# A minibinder against translation initiation factor IF-1

The binder covered a patch of translation initiation factor IF-1 made up of its isoleucine-rich N-terminal segment, adjoining strands, and loops presenting proline, tyrosine and leucine. All structures and changes in binding described here were computed, and none was measured.

Target sequence: MIKDIAIEIQGIILETLPNASFRVELSNGHVVMVHSLRKPYIRILTGDRVTVEITPYGLNRGLLIYRIR

Starting binder sequence: SPRNTYEALIQLIEQLRKMIENGEFDDDFYTRLIIATTIANDPDLAKSLGLTPEELKELRKAVKEVLKEAVEKMAEQQQ

This is the structural model for those sequences.
């Protein structure tokens, strides 16, 4: 029961996009498109600090884990 | 030529690192990364391919480091 390989990186929401997607600038400057499984997504706004999960399957994409604030 | 599956995977990791160093994030890069990741994420597959538990542990560490290196390189190319 080992966890799949991934890294978590903090970032800031740059832009909200359709279908619960967001453009996020990671703390290292890399910009990724992330998706959120949490609802309601209307509580995630431009400028919010978030934690993003990135896997080897897509380095320009990620999963929004949670809002830090 | 690699002598066994684990040595082949380590050579593939070295290829990935060279591609990162050169900023080469094409289909070949992702294919190789996905192959290594698929084995690293699946202990039963790794065992069936002949990897020991310690070799799997080292492979997982190497893949995670490659992922970190790749994301960092992409940030550098965007600046």
């Amino acid at each position: 029961m080992i966890k799949d390989i991934a890294i978590e990186i903090q970032g800031i929401i740059l832009e909200t996009l359709p279908n619960a997607s967001f453009r996020v600038e990671l703390s290292n400057g890399h910009v990724v498109m992330v998706h959120s499984l949490r609802k309601p997504y209307i509580r995630i706004l431009t400028g919010d600090r978030v934690t993003v999960e990135i896997t080897p399957y897509g380095l320009n994409r990620g999963l929004l884990i949670y809002r830090i604030r | 030529s690699p002598r066994n599956t684990y040595e082949a995977l380590i050579q593939l990791i070295e290829q990935l690192r060279k591609m990162i160093e050169n900023g080469e994030f094409d289909d070949d890069f992702y294919t190789r990364l996905i192959i290594a990741t698929t084995i690293a994420n699946d202990p039963d597959l790794a065992k069936s391919l002949g990897l020991t538990p310690e070799e799997l542990k080292e492979l997982r560490k190497a893949v995670k480091e490659v992922l970190k290196e790749a994301v960092e390189k992409m940030a550098e190319q965007q600046q």

The binder's second helix lay mainly against target Pro56, Tyr57 and Leu59, while its fourth ran from target Ile2 past Ile7 to His30. A script made each variant from the current lead, initially the starting design. Every substitution was in the binder.

## 1. Leu67→Val

Leu67, on the fourth helix, nestled among target Ala6, Ile7, Ile54, Thr55 and Pro56. With valine there, the variant ranked far worse than the starting design. It could not be placed reliably on the target; valine is shorter and less suited to a helix, and probably left this hydrophobic site underfilled.

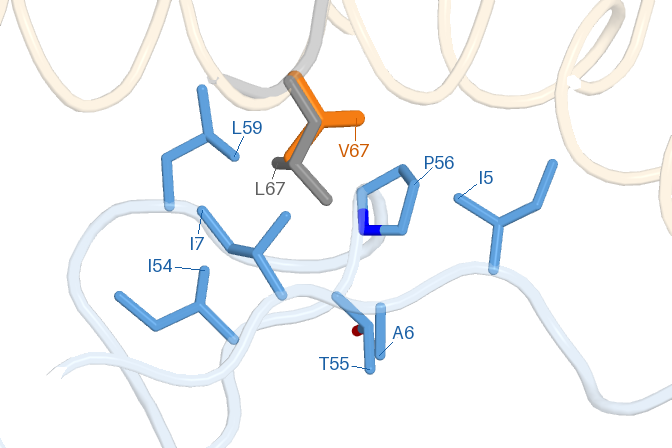
Leu67→Val overlaid on the earlier pose, with the old side chain gray, the new one orange and target residues, including Ile7, Ile54 and Pro56, blue. These views use one predicted model apiece and draw its polar contacts as dashes; only those that persist from model to model count as bonds in the text.

## 2. Asn41→Asp, Arg60→Leu, Leu67→Tyr

Leu67 changed together with Asn41 and Arg60, which hydrogen-bonded to the target backbone at Ile5 and Lys3, respectively. The combination was predicted to destabilize the complex severely, and no dependable arrangement emerged. Neither aspartate nor leucine offers a side-chain hydrogen-bond donor, and tyrosine may have been too bulky, but their effects could not be separated.

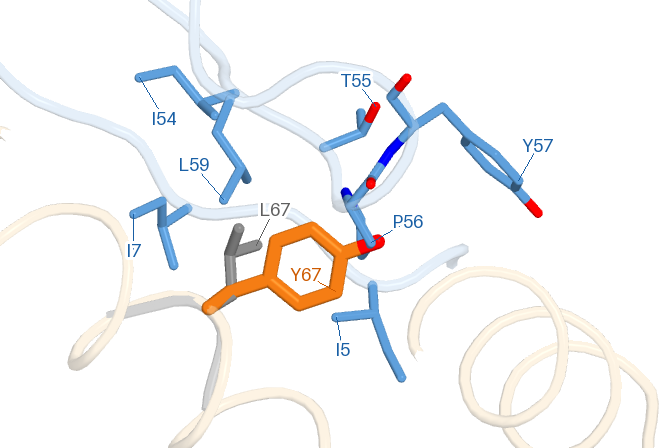
Leu67→Tyr overlaid on the earlier pose, among target Ile7, Ile54 and Pro56.

## 3. Met74→Asn

Farther along the fourth helix, Met74 rested against target His30 and Leu59. By the model, asparagine made the design much less likely to bind. Its placement was uncertain, but a short polar amide presumably could not replace a flexible, nonpolar chain spanning those residues.

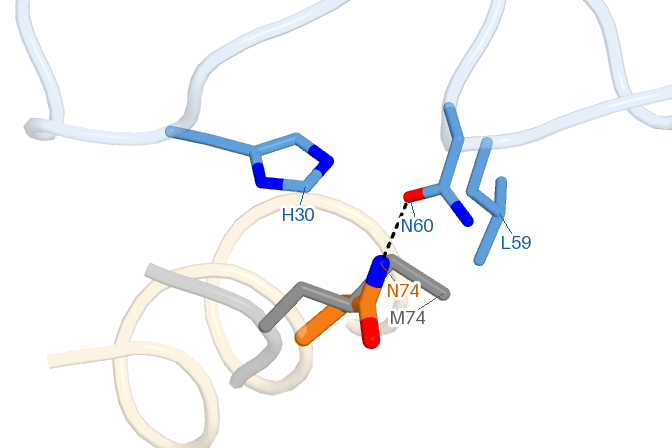
Met74→Asn beside target His30, Leu59 and Asn60.

## 4. Thr38→Asp

Thr38, on the second helix, only grazed target Tyr57. The aspartate variant ranked better and became the current lead. Asp38 hydrogen-bonded to Tyr57, and binder Asn41 gained a bond to the same residue. A carboxylate is a good acceptor for a tyrosine hydroxyl, so it plausibly turned a marginal contact into a specific one.

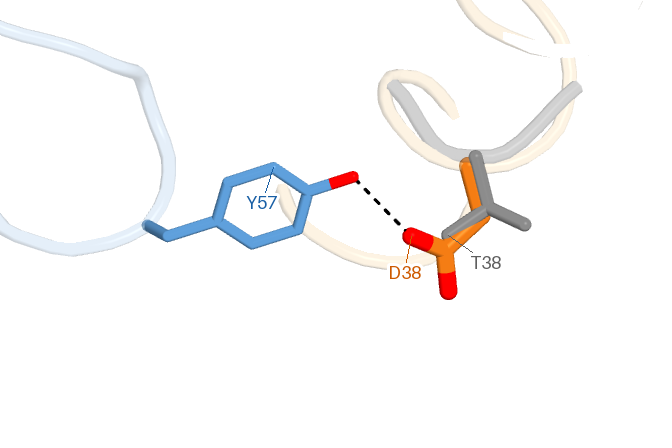
Thr38→Asp beside target Tyr57.

## 5. Leu33→Ala, Arg60→Leu, Lys68→Phe

Leu33, on the second helix, covered target Pro56 and Leu59. On the fourth, Arg60 lay along target Ile2 and Ile5, and Lys68 against Ile7. Replacing all three left a variant that ranked far below the current lead, with no trustworthy geometry. Lost nonpolar bulk at 33 and the loss of arginine's backbone bond were both possible causes.

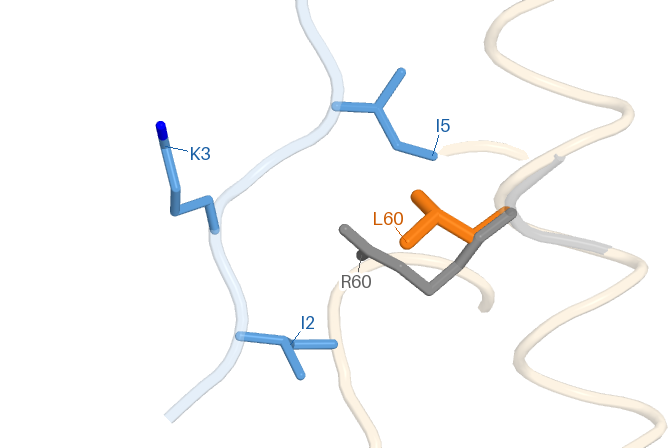
Arg60→Leu overlaid on the earlier pose, near target Ile2, Lys3 and Ile5.

## 6. Leu67→Phe

Phenylalanine took the place of the leucine seated among target Ile7, Ile54 and Pro56, and strong destabilization was predicted. The ring kept all of leucine's partners and also reached target Leu59. Binder Asp38 settled against target Tyr57, but Lys64 lost contact with target Ile7. Taken with the valine result, this suggested that shape mattered here more than added hydrophobic surface.

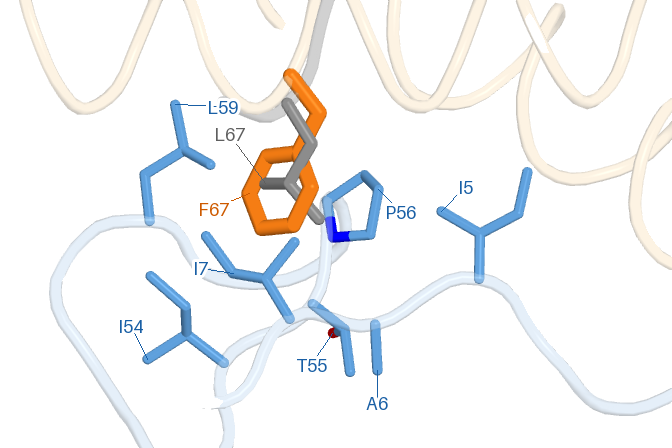
Leu67→Phe among target Ile7, Ile54, Pro56 and Leu59.

## 7. Ala75→Ser, Gln78→Ile, Gln79→Leu

Near the binder's C-terminus, Ala75 sat against target Asn28, Gly29 and His30, Gln78 hydrogen-bonded to His30 and the Val31 backbone, and Gln79 brushed Gly29. This variant ranked much worse. Ser75 lost target Asn28, Ile78 made only glancing contact, Leu79 found no lasting partner, and binder Val71 came away from His30. This end of the helix had probably loosened as a whole.

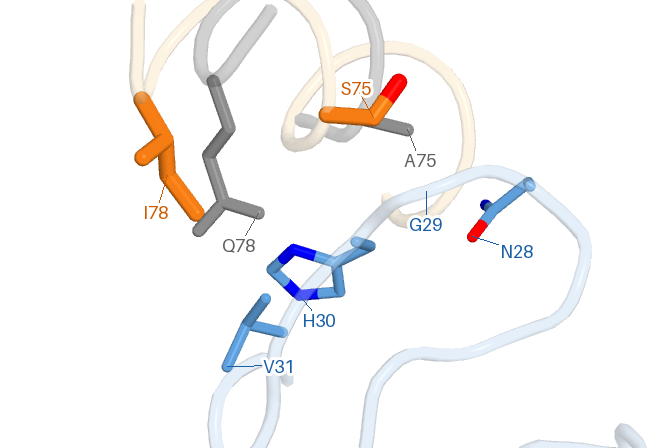
Ala75→Ser and Gln78→Ile beside target Asn28 through Val31.

## 8. Asp38→Glu, Val63→Thr, Ala75→Tyr

Asp38 bonded to target Tyr57, Val63 touched Ile5, and Ala75 faced the turn around Gly29. The model judged the triple substitution far less likely to bind. Thr63 and Tyr75 kept the existing contacts and binder Ile34 gained target Pro56, but neither Glu38 nor Asn41 bonded to Tyr57. Glutamate's extra length may have upset that polar pairing, though it was not tested alone.

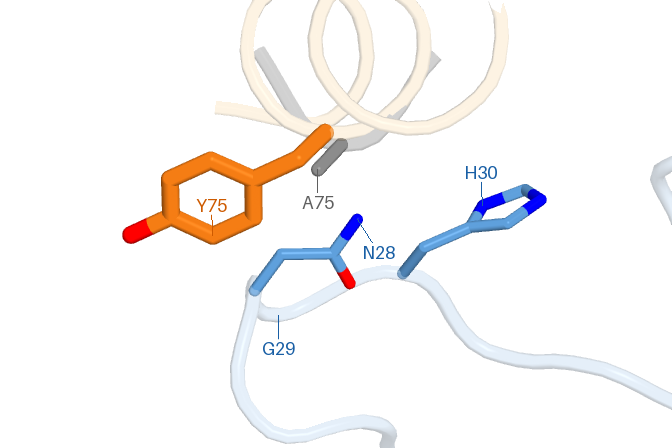
Ala75→Tyr against target Asn28, Gly29 and His30.

## 9. Gln78→Asn

This substitution shortened the amide side chain that bridged target His30 and the Val31 backbone. The ranking was essentially unchanged, and the current lead kept glutamine. Asn78 retained only the His30 hydrogen bond, while binder Glu72 came to rest against target Asn28. The Val31 bond therefore seemed dispensable, or its loss was offset.

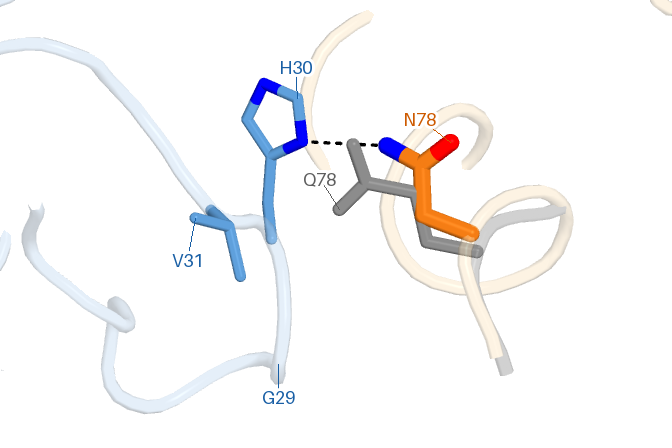
Gln78→Asn near target Gly29, His30 and Val31.

## 10. Thr37→Phe, Asn41→Tyr, Pro43→Trp

Thr37 lay on target Pro56 and Tyr57, Asn41 linked the Ile5 backbone to Tyr57, and Pro43, on the third helix, touched Ile2. Aromatic residues at all three positions were predicted to destabilize the complex greatly. No convincing docked structure resulted, perhaps because the rings could not fit where compact side chains had approached the target closely.

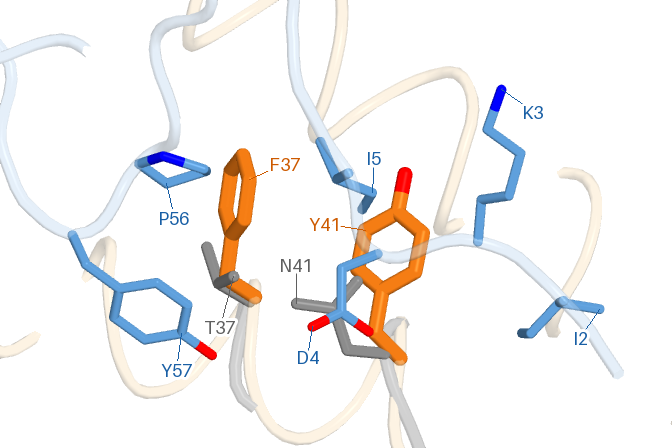
Asn41→Tyr and Thr37→Phe overlaid on the earlier pose, near target Ile5, Pro56 and Tyr57.

## 11. Ile34→Ala, Asn41→Ala, Gln78→Leu

Ile34 leaned on target Tyr57, while Asn41 and Gln78 supplied hydrogen bonds at opposite ends of the site. Their replacement ranked far worse. All three new side chains merely skimmed the target. Binder Arg60 gained a salt bridge to target Asp4 but lost its Lys3 bond and, like Pro43, its contact with Ile2. The new ion pair apparently could not repay such widespread losses.

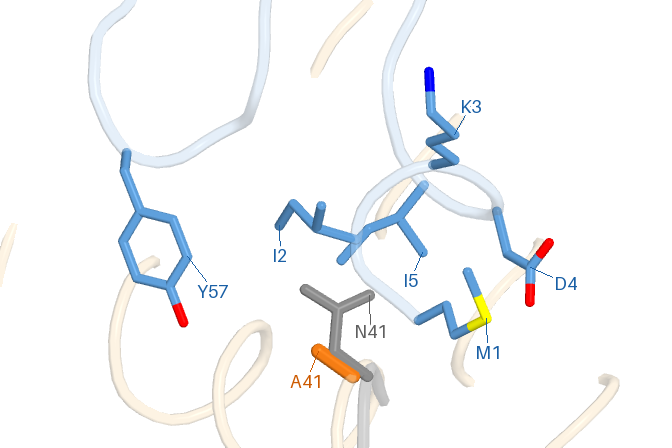
Asn41→Ala near target Met1 through Ile5 and Tyr57.

## 12. Lys64→Tyr, Val71→Met, Ala75→Tyr

Along the fourth helix, Lys64 met target Ile5 and Ile7, Val71 met Ile7, His30 and Ile54, and Ala75 met the Gly29 turn. Enlarging all three made binding much less likely, by the model. The contacts could not be assigned with confidence; added bulk along one face may have held the helix off the target.

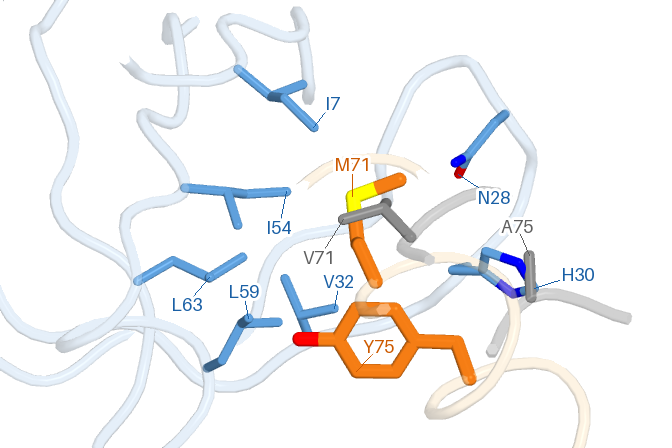
Val71→Met and Ala75→Tyr near target Ile7, Asn28, His30 and Ile54.

## 13. Tyr30→Gln, Leu56→Phe, Glu72→Asn

Binder Tyr30, on the second helix, touched target Leu59. On the fourth, Leu56 had no consistent partner and Glu72 hydrogen-bonded to target Asn28. Together the substitutions were predicted to stabilize the complex, and all three joined Asp38 in the current lead. Gln30 bonded to the backbone of target Pro56, Phe56 reached target Ile2, and Asn72 kept the Asn28 bond. Either the new polar bond or the nonpolar cover on Ile2 could have helped, but neither was isolated.

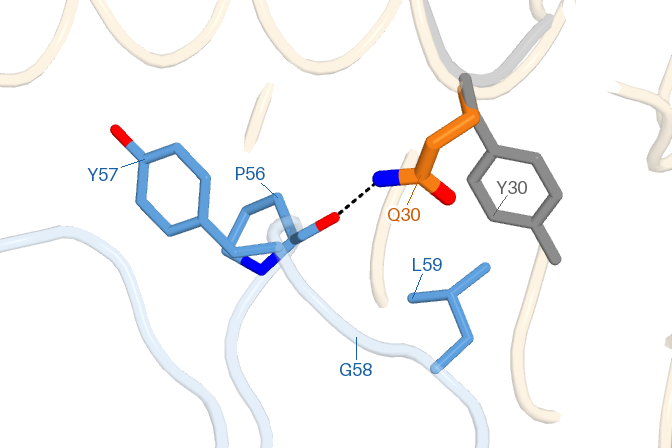
Tyr30→Gln beside target Pro56 through Leu59.

## 14. Asn72→Tyr

Asn72 made a hydrogen bond to target Asn28, and with tyrosine in its place the variant ranked worse than the current lead. The ring lay against Asn28 without that bond, although the backbone of binder Val71 gained one to the same residue. A direct side-chain bond, which both glutamate and asparagine had offered, seemed to suit this polar spot better.

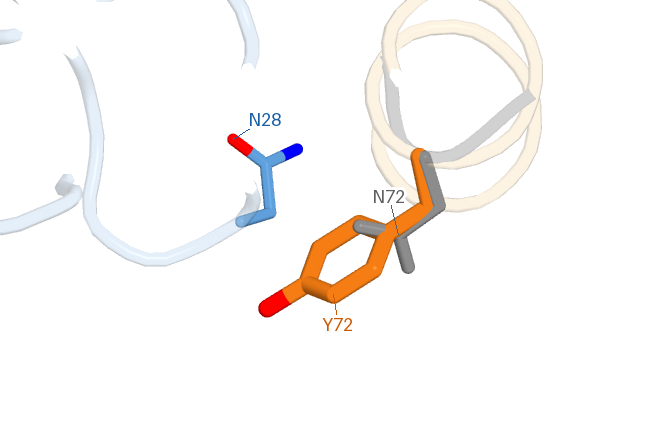
Asn72→Tyr beside target Asn28.

## 15. Leu33→Tyr, Arg60→Glu, Leu67→Pro

Both leucines contacted target Pro56, and Arg60 bonded to the target's Lys3 backbone. A large destabilization was predicted for this set, with no well-defined complex. Proline probably disrupted the fourth helix, and glutamate would have put negative charge near target Asp4, though the blame could not be apportioned.

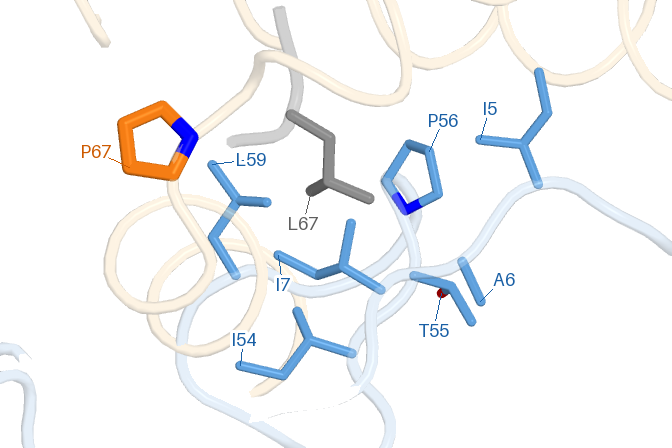
Leu67→Pro overlaid on the earlier pose, among target Ile7, Ile54 and Pro56.

## 16. Phe29→Tyr, Leu33→Lys, Leu67→Phe

Binder Phe29 lightly touched target Leu59, next to the nonpolar surface covered by Leu33 and Leu67. The variant ranked far worse, and its position on the target was unresolved. Phe67 had already been unfavorable alone, and a charged lysine against target Pro56 and Leu59 may have added to the cost.

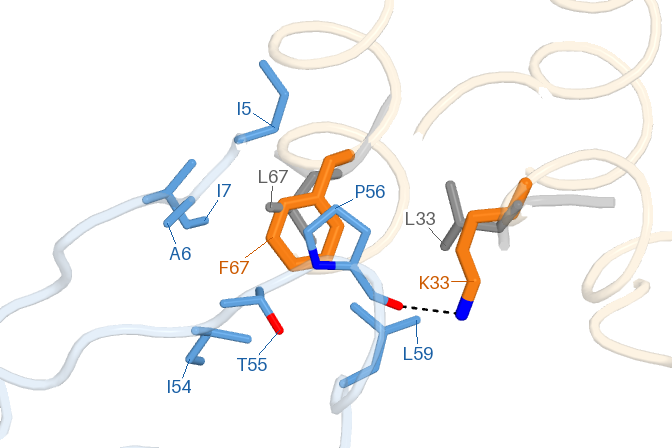
Leu67→Phe and Leu33→Lys near target Ile7, Pro56 and Leu59.

## 17. Leu33→Val, Leu67→Ala, Ala75→Ile

The leucines flanking target Pro56 were shortened, and the alanine facing Gly29 was enlarged. By the model, this design was far less likely to bind. No reliable interface was obtained; a hollowed hydrophobic center, perhaps with crowding at 75, was a reasonable explanation.

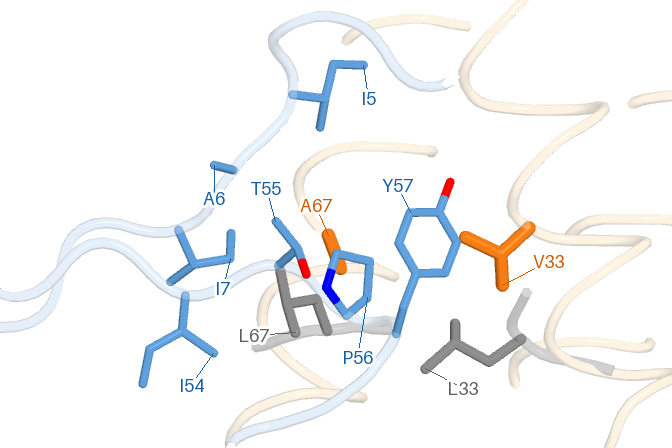
Leu67→Ala and Leu33→Val near target Ile7, Ile54 and Pro56.

## What the target wants from a binder

The best design was variant 13, carrying Tyr30→Gln, Thr38→Asp, Leu56→Phe and Glu72→Asn. It ranked far better than the start, and its interface was predicted with confidence.

Final binder sequence: SPRNTYEALIQLIEQLRKMIENGEFDDDFQTRLIIATDIANDPDLAKSLGLTPEEFKELRKAVKEVLKEAVNKMAEQQQ

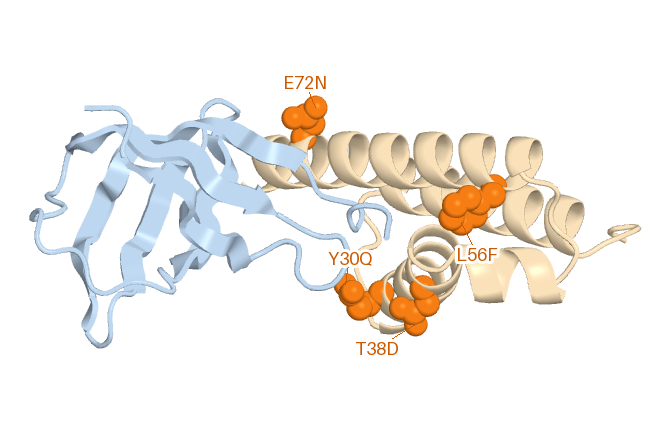
The final complex, with the target pale blue, the binder pale orange and side chains that differ from the start as orange spheres.

The predictions favored a closely fitted nonpolar center: leucine at binder position 67 against target Ile7, Ile54 and Pro56, and methionine at 74 across His30 and Leu59. Single substitutions supported both. Binder Leu33, Ile34, Thr37, Val71 and Ala75 completed that surface, but were changed only in combinations.

Around it, the predictions favored hydrogen bonds: Asp38 to target Tyr57, the only gain traced to a single substitution; Asn41 and Arg60 to the target's N-terminal backbone; Asn72 to target Asn28; and either amide at 78 to target His30. Binder Gln30 and Phe56 were favored as part of a set with Asn72.

The changes to avoid, by the model, were a smaller or larger residue at 67, a short polar one at 74, several bulky residues on closely packed helix faces, and the exchange of side-chain hydrogen bonds for nonpolar contact. Both predicted gains came from adding contacts at the rim while leaving the center intact.